Target, a DUF2007 domain-containing protein from Christensenella (possibly a single domain of it): MIPCRRQEILKTPSVQKFSEVKNFLASKQILCDYSIDYRCHTGKCGEMRHLYVRDADYTRACEALRVILGAG

Starting nanobody (VHH): QVQLQESGGGLVQAGGSLRLSCAASGSISSIFLMGWYRQAPGKQRELVAHSVTGYPPDYADSVKGRFTISRDNAKNTVYLQMNSLKPEDTAVYYCNAIIPDSRGVLTEYWGQGTQVTVSS

The two are predicted to dock like this:
């Protein structure tokens, strides 16, 4: 059961990037939840993955996110 | 919503040069990162270069000294100057950007890719 308060930290169409970030956050004991948004444009369809963390983890998760995405 | 458009790819002889451009358009207030990846047939997409706001550029070891990334923030455009090209640089080159949305959520975008072919 996911508590009702959570914050979105990342949107990506890349399964690889999503998995890398989720695994990195898990290694820091940050609980993650996700959703998938499906969009079609001019006969092409794609997935956008949304990654969420609890409010209490938000600041720590944002710091970790910037490290794994390339600011480190 | 952001769109990325690459240009500048093509066919070039080994030892030659190309300059790739990628323009970001749409609702952009700031850019966390722009960069380039490449994917050769049968291989995974690999990082070539990153331009991270506030940091020096980062390069894959295989391109250091030969490729230079630069960015024009007024045009939301990233460039990749590729010198001393080798046949192993042959790949589809993808522009990549990470840009916060209106709520500040970092969002990753990809271009369609531009083919670079280096003949021996």
């Amino acid at each position: 059961m996911i508590p009702c308060r959570r914050q979105e930290i990342l949107k990506t169409p890349s399964v690889q990037k999503f998995s890398e970030v989720k695994n990195f956050l898990a290694s820091k004991q940050i609980l993650c939840d996700y959703s998938i948004d499906y969009r079609c444009h001019t006969g092409k369809c794609g997935e956008m993955r949304h990654l969420y963390v609890r409010d209490a983890d938000y600041t720590r998760a944002c710091e970790a996110l910037r490290v794994i995405l390339g600011a480190g | 919503q952001v769109q990325l458009q690459e240009s500048g790819g093509g066919l070039v002889q080994a030892g030659g040069s190309l300059r790739l451009s990628c323009a970001a358009s749409g609702s952009i207030s700031s850019i966390f990162l722009m960069g380039w990846y490449r994917q050769a047939p049968g291989k995974q997409r690999e990082l070539v270069a990153h331009s991270v706001t506030g940091y020096p550029p980062d390069y894959a070891d295989s391109v250091k000294g030969r490729f230079t990334i630069s960015r024009d923030n007024a045009k939301n455009t990233v460039y990749l100057q590729m010198n001393s090209l080798k046949p192993e640089d042959t790949a589809v080159y993808y522009c990549n950007a990470i840009i916060p949305d209106s709520r500040g959520v970092l969002t990753e975008y990809w271009g369609q890719g531009t083919q670079v072919t280096v003949s021996s």

The site on the target comprised a strand (E8 to T12), loop residues P13, S14 and G72, and helical residues K17, Y58, C62, L65, R66, L69 and G70. The nanobody's CDR3 ran along the strand, while its F32, V52 and I98 met target R66, G70 and L69, respectively. Numbering is sequential along each chain, and all edits were to the binder. Every structure and effect reported here came from computational prediction, not measurement.

The first variant carried P100R, at a CDR3 proline with no consistent target contact. It underperformed the starting design by a wide margin in silico. The complex could not be modelled reliably, and the proline's contacts offered no explanation.

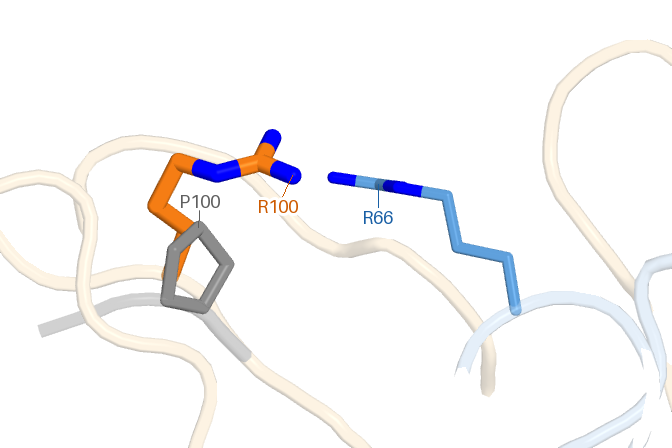
P100R is overlaid on the earlier pose near target R66, with the old side chain gray, the new one orange and the target blue. These views use one predicted model apiece and draw its polar contacts as dashes; only those that persist from model to model count as bonds in the text.

E108W replaced a CDR3 glutamate that formed a salt bridge with target K17, a hydrogen bond with T12 and a backbone hydrogen bond with K11. Predicted affinity fell sharply. No dependable binding mode emerged, plausibly because a bulky, neutral indole cannot supply the carboxylate's pairing with lysine.

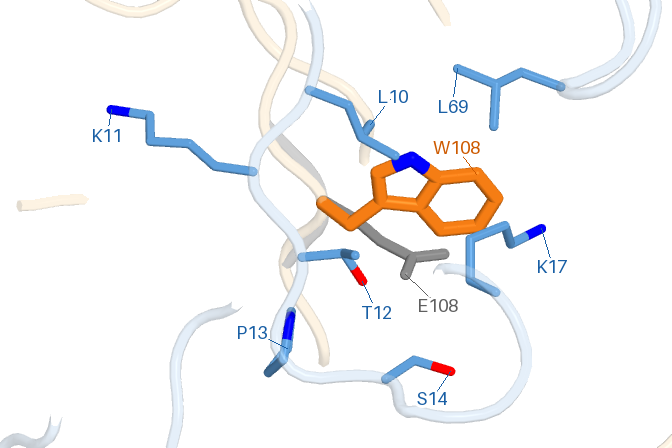
E108W is overlaid on the earlier pose beside target K11, T12 and K17.

In CDR2, H50I changed a histidine that only grazed target L69 and G70. The variant came out far behind in the prediction, leaving the starting design as the running best. Its placement was uncertain, a loss that such marginal contacts did not explain.

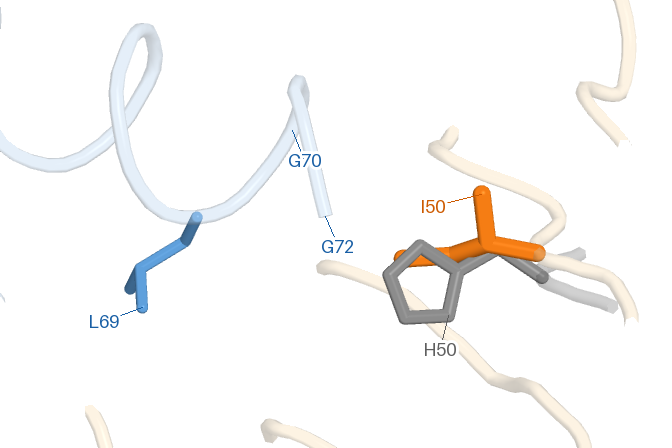
Binder edit H50I is shown with target L69, G70 and G72.

Y55F/D58T altered two CDR2 residues, neither in steady contact with the target. The pair was predicted to strengthen binding and became the running best. Binder F55 now rested against target G70, and T58 brushed G70 and A71. Shedding a hydroxyl and a charge may have suited this uncharged helix end, although neither edit was tested alone.

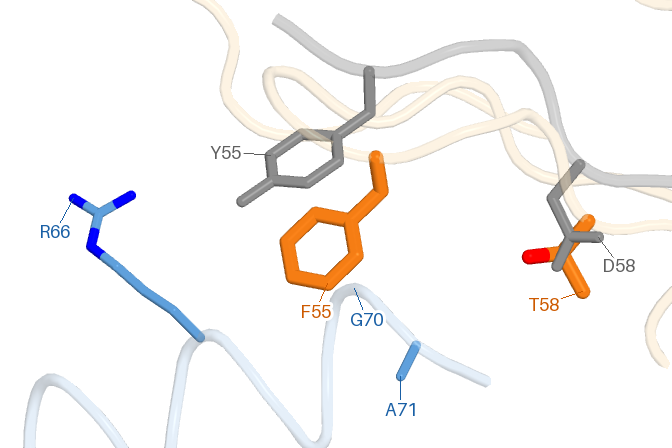
Y55F/D58T is shown with target R66, G70 and A71.

F32M/L106E changed the CDR1 phenylalanine covering target R66, L69 and G70, and the CDR3 leucine that touched L65 and shared a backbone hydrogen bond with K11. The combination was predicted to be severely damaging. It yielded no reliable pose; a carboxylate beside nonpolar L65 and the loss of the ring were both plausible causes.

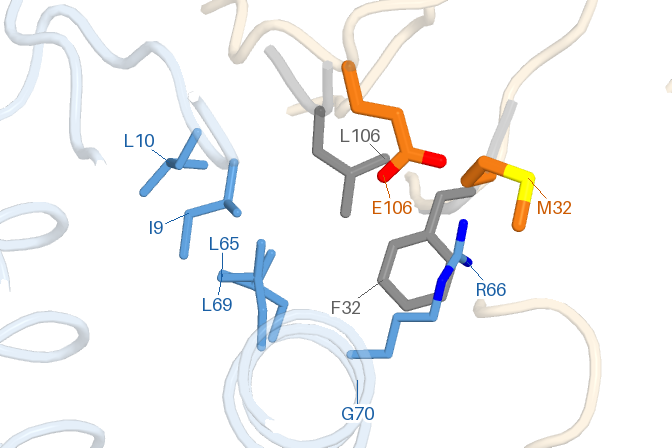
F32M/L106E is overlaid on the earlier pose near target L65, R66, L69 and G70.

F32T/L33A shortened the same phenylalanine and its neighbor, which lightly touched target L69. This variant underperformed the running best in silico. Binder T32 only skimmed R66 and L69, and A33 made no lasting contact. Binder H50 gained a hydrogen bond to the L69 backbone and F55 reached R66, but these apparently did not offset the reduced coverage of the helix.

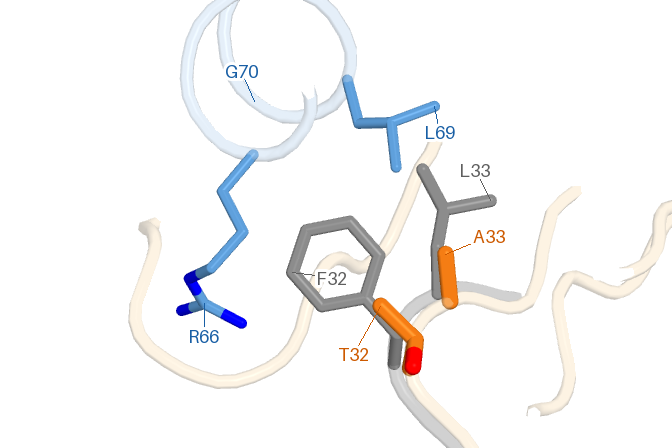
F32T/L33A appears with target R66, L69 and G70.

F32K/V52F edited two residues that lay against target G70, with F32 also spanning R66 and L69. Predicted affinity dropped steeply. The binder could not be placed with confidence. Lysine may have been repelled by R66, or the larger residue at CDR2 position 52 may have crowded the helix.

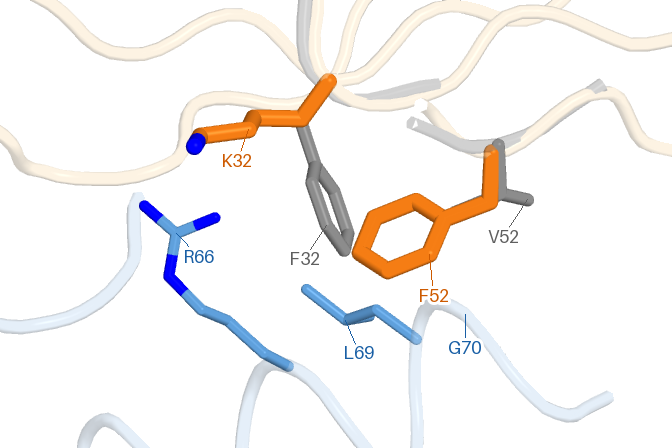
F32K/V52F is overlaid on the earlier pose beside target R66, L69 and G70.

F32Y added just a hydroxyl to the ring facing target R66, L69 and G70. It was predicted to weaken binding greatly. The tyrosine hydrogen-bonded to the R66 backbone and retained L69, but no longer lay closely against R66 or G70. Accommodating the hydroxyl probably cost more in packing than the bond returned.

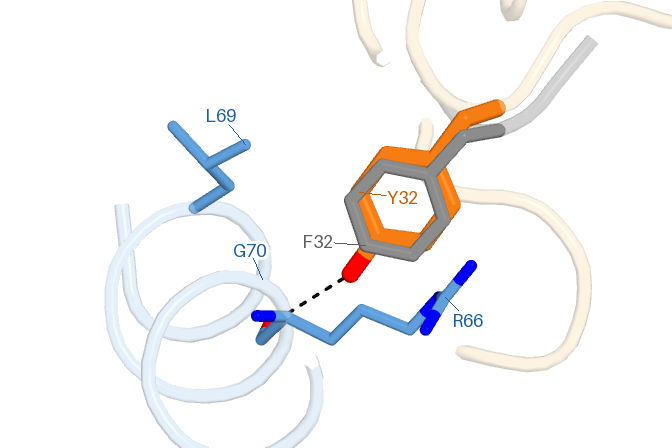
F32Y is shown against target R66, L69 and G70.

L106M/T107W changed adjacent CDR3 residues whose side chains met target L65 and K11, respectively. The variant came out far behind in the prediction. No well-defined complex resulted. A more flexible methionine or a much larger tryptophan could have disturbed the pairing with the target strand.

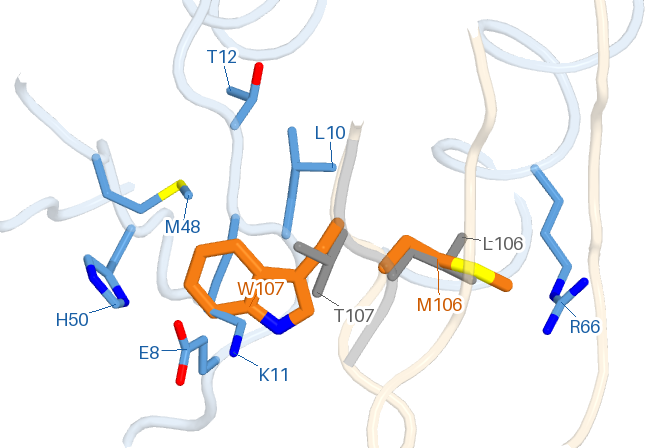
L106M/T107W is overlaid on the earlier pose near target L10, K11, T12 and R66.

In L33V/V105Y, the original leucine had glancing contact with target L69, while the CDR3 valine lay along E8, I9, L10 and K11. The edits were predicted to be highly damaging. The binding mode was unresolved. Tyrosine may have been too large to sit against the strand, though a contribution from L33V could not be excluded.

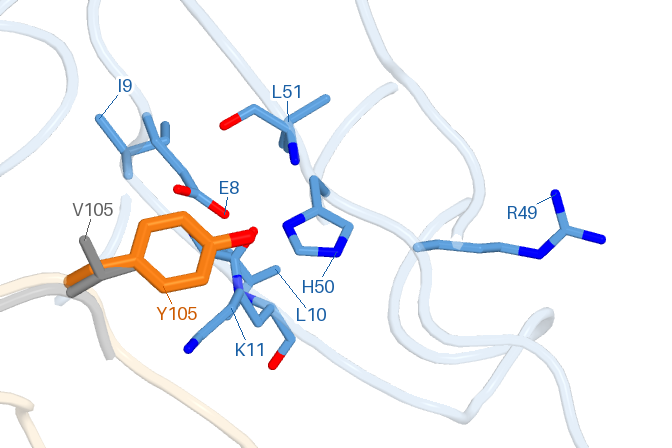
V105Y is overlaid on the earlier pose along target E8 to K11.

L106I substituted an isomer for the leucine that touched target L65 and bonded to the K11 backbone. Predicted affinity fell substantially. No trustworthy pose remained, suggesting that hydrophobicity alone was insufficient and that branching next to the backbone fitted poorly here.

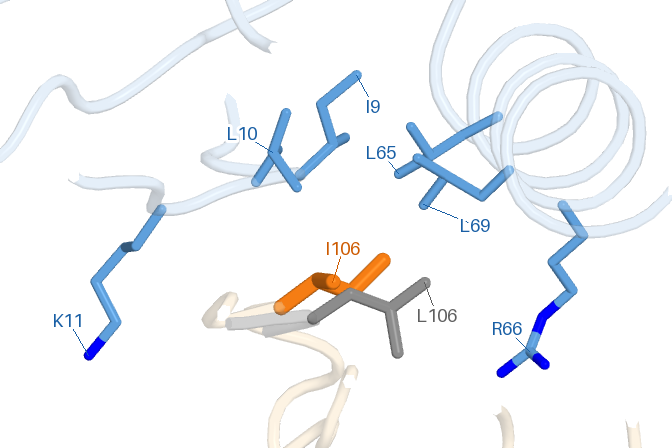
L106I is overlaid on the earlier pose with target K11, L65 and L69.

F32W/D101L enlarged the ring over target R66, L69 and G70 and replaced a CDR3 aspartate salt-bridged to K11. The pair markedly underperformed in silico. Its position on the target was uncertain, and either the added bulk or the lost charge pair could have been responsible.

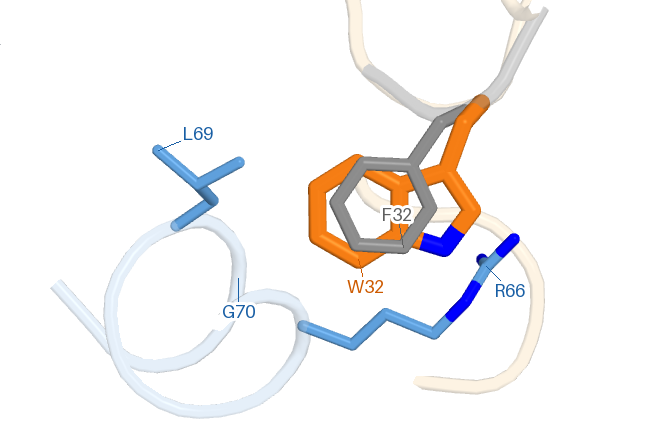
F32W is overlaid on the earlier pose near target R66, L69 and G70.

L106F put an aromatic ring in place of the leucine contacting target L65. Predicted affinity rose, and the edit joined Y55F/D58T in the running best. F106 reached target R66 and L69 as well as L65, and made backbone hydrogen bonds with both I9 and K11. The ring probably filled the space against the helix better while seating CDR3 along the strand.

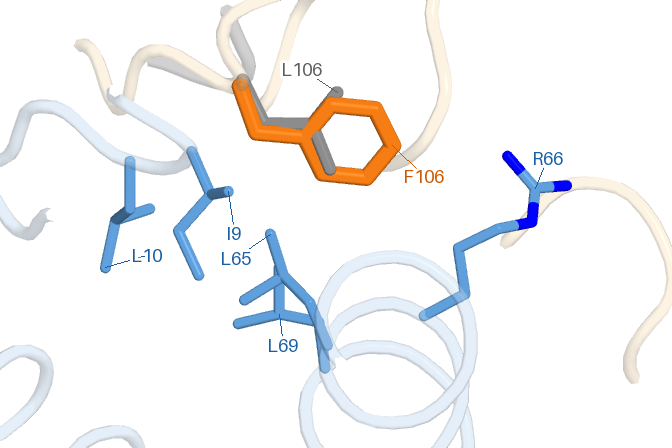
L106F is shown among target I9, L10, L65, R66 and L69.

L33A/F106W trimmed the leucine at the edge of target L69 and enlarged the ring lying on L65, R66 and L69. It came out far behind the running best in the prediction. A33 had no stable contact, W106 lost R66 and the I9 backbone bond, and binder Y37 and E108 lost their hydrogen bond and salt bridge to target K17. The indole may have shifted the interface, but its effect was not isolated.

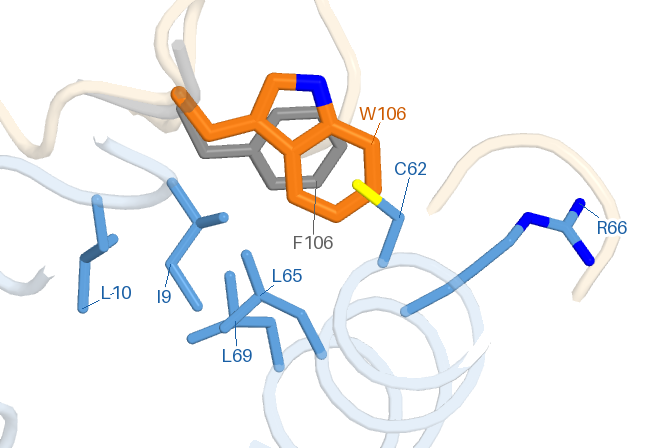
F106W appears with target I9, C62, L65, R66 and L69.

V52H replaced the CDR2 valine resting on target G70. The edit was predicted to weaken binding severely. Histidine kept that contact and added a hydrogen bond to the G70 backbone, so the contacts alone did not explain the loss. Partly burying a larger, polar ring may have been costly.

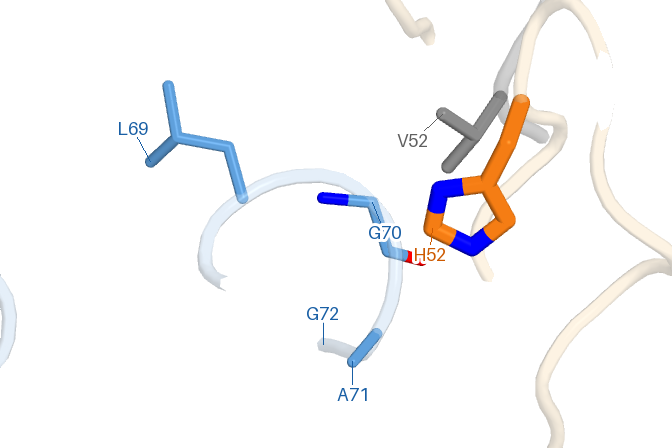
V52H is shown beside target L69 to G72.

F106D exchanged the ring against target L65, R66 and L69 for a short acidic side chain. Modelled affinity declined sharply. The binder adopted a different pose, in which D106 contacted target F18, S19 and K22, with a backbone hydrogen bond to S19 and a salt bridge to K22. The original, largely nonpolar patch presumably could not accommodate the charge.

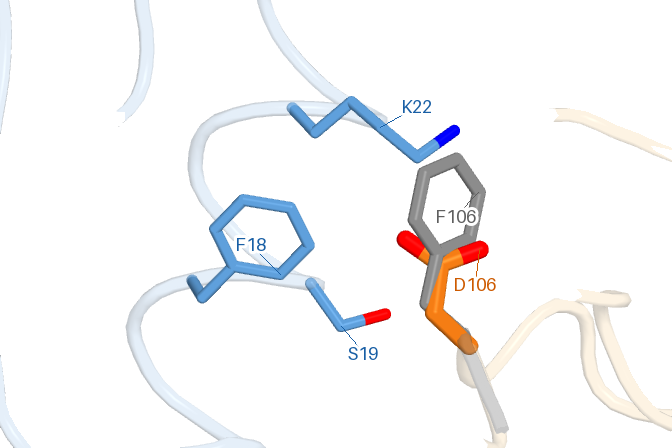
F106D is shown with target F18, S19 and K22, with the earlier binder overlaid on the variant's pose.

F32W, this time alone, changed a phenylalanine that touched target R66 and L69 in the running best. It was predicted to be strongly damaging. No convincing complex formed even with binder D101 retained, suggesting that tryptophan itself was too bulky for this position.

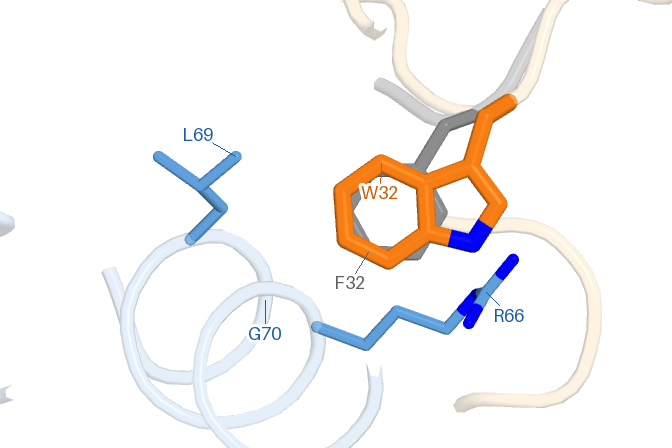
F32W appears alongside target R66, L69 and G70.

R103Y/F106L removed a CDR3 arginine that paired with target E8 but lay near like-charged K11, and restored leucine where phenylalanine had spanned L65, R66 and L69. The variant underperformed heavily in silico. It could not be positioned reliably. Because leucine had supported a defined pose earlier, losing the E8 salt bridge may have compounded the loss of the ring.

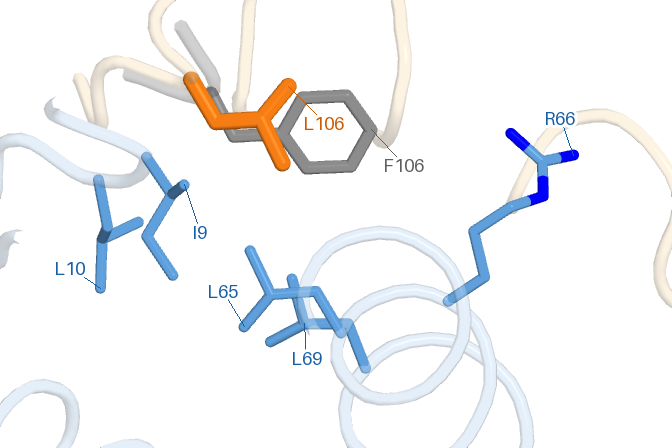
F106L is shown with target I9, L10, L65, R66 and L69.

P100R/T107V changed the proline, still without steady contact, and the threonine lying against target K11. The pair came out ahead in the prediction and became the running best. V107 kept the K11 contact, R100 sat near like-charged target R66, and F106 gained target C62. Binder F55 lost G70, while D101 lost its salt bridge and V105 its contact with K11.

These contacts did not clearly explain the gain. Valine may have suited the lysine's aliphatic stem and favored a strand conformation. Since P100R alone had been very damaging in the starting design's prediction, its effect either depended on context or was outweighed here.

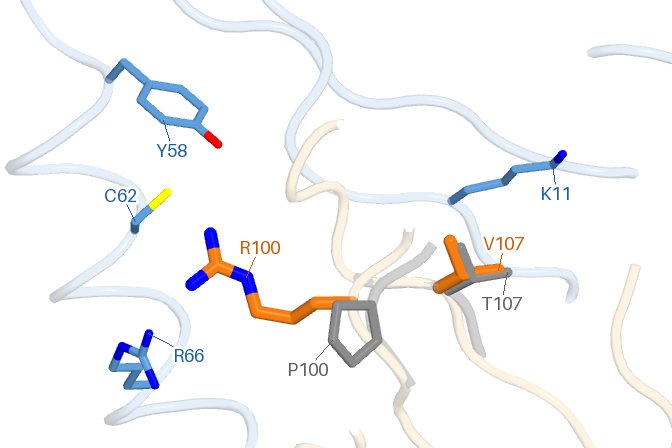
P100R/T107V is shown with target K11, Y58, C62 and R66.

The best design overall carried Y55F/D58T/P100R/L106F/T107V, had a confidently modelled interface and far outperformed the start in silico: QVQLQESGGGLVQAGGSLRLSCAASGSISSIFLMGWYRQAPGKQRELVAHSVTGFPPTYADSVKGRFTISRDNAKNTVYLQMNSLKPEDTAVYYCNAIIRDSRGVFVEYWGQGTQVTVSS

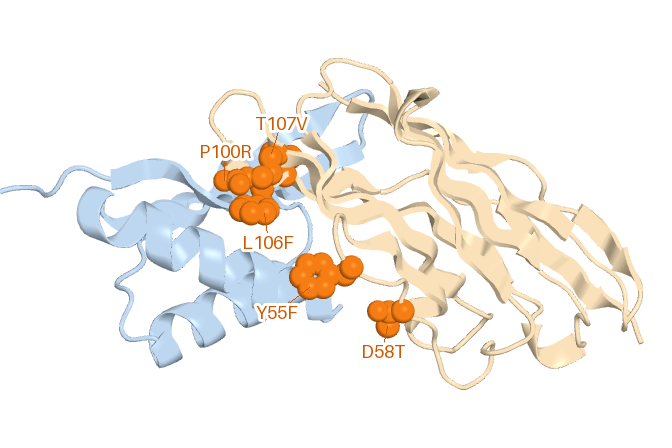
The whole final complex is shown with the target pale blue, the binder pale orange and side chains differing from the start as orange spheres.

Overall, the predictions favored a binder that paired CDR3 with the target strand while covering the helix with closely fitted nonpolar side chains. Binder F106 did both, bonding to the I9 and K11 backbone and contacting C62, L65 and L69. Along the strand, the favored design had compact valines at 105 and 107, and a glutamate at 108 that engaged target K11, T12 and K17. On the helix, it had phenylalanine at 32 over R66, L69 and G70, a small hydrophobic residue at 52 against G70, and I98, never varied, against L69. F55/T58 and R100/V107 were supported only as pairs.

The predictions disfavored every variant that replaced phenylalanine at 32 or 106, whether with a larger, smaller or more polar residue, as well as tryptophan at 108, histidine at 52 and isoleucine at binder position 50. New hydrogen bonds to the helix did not make up for giving up well-fitted nonpolar side chains.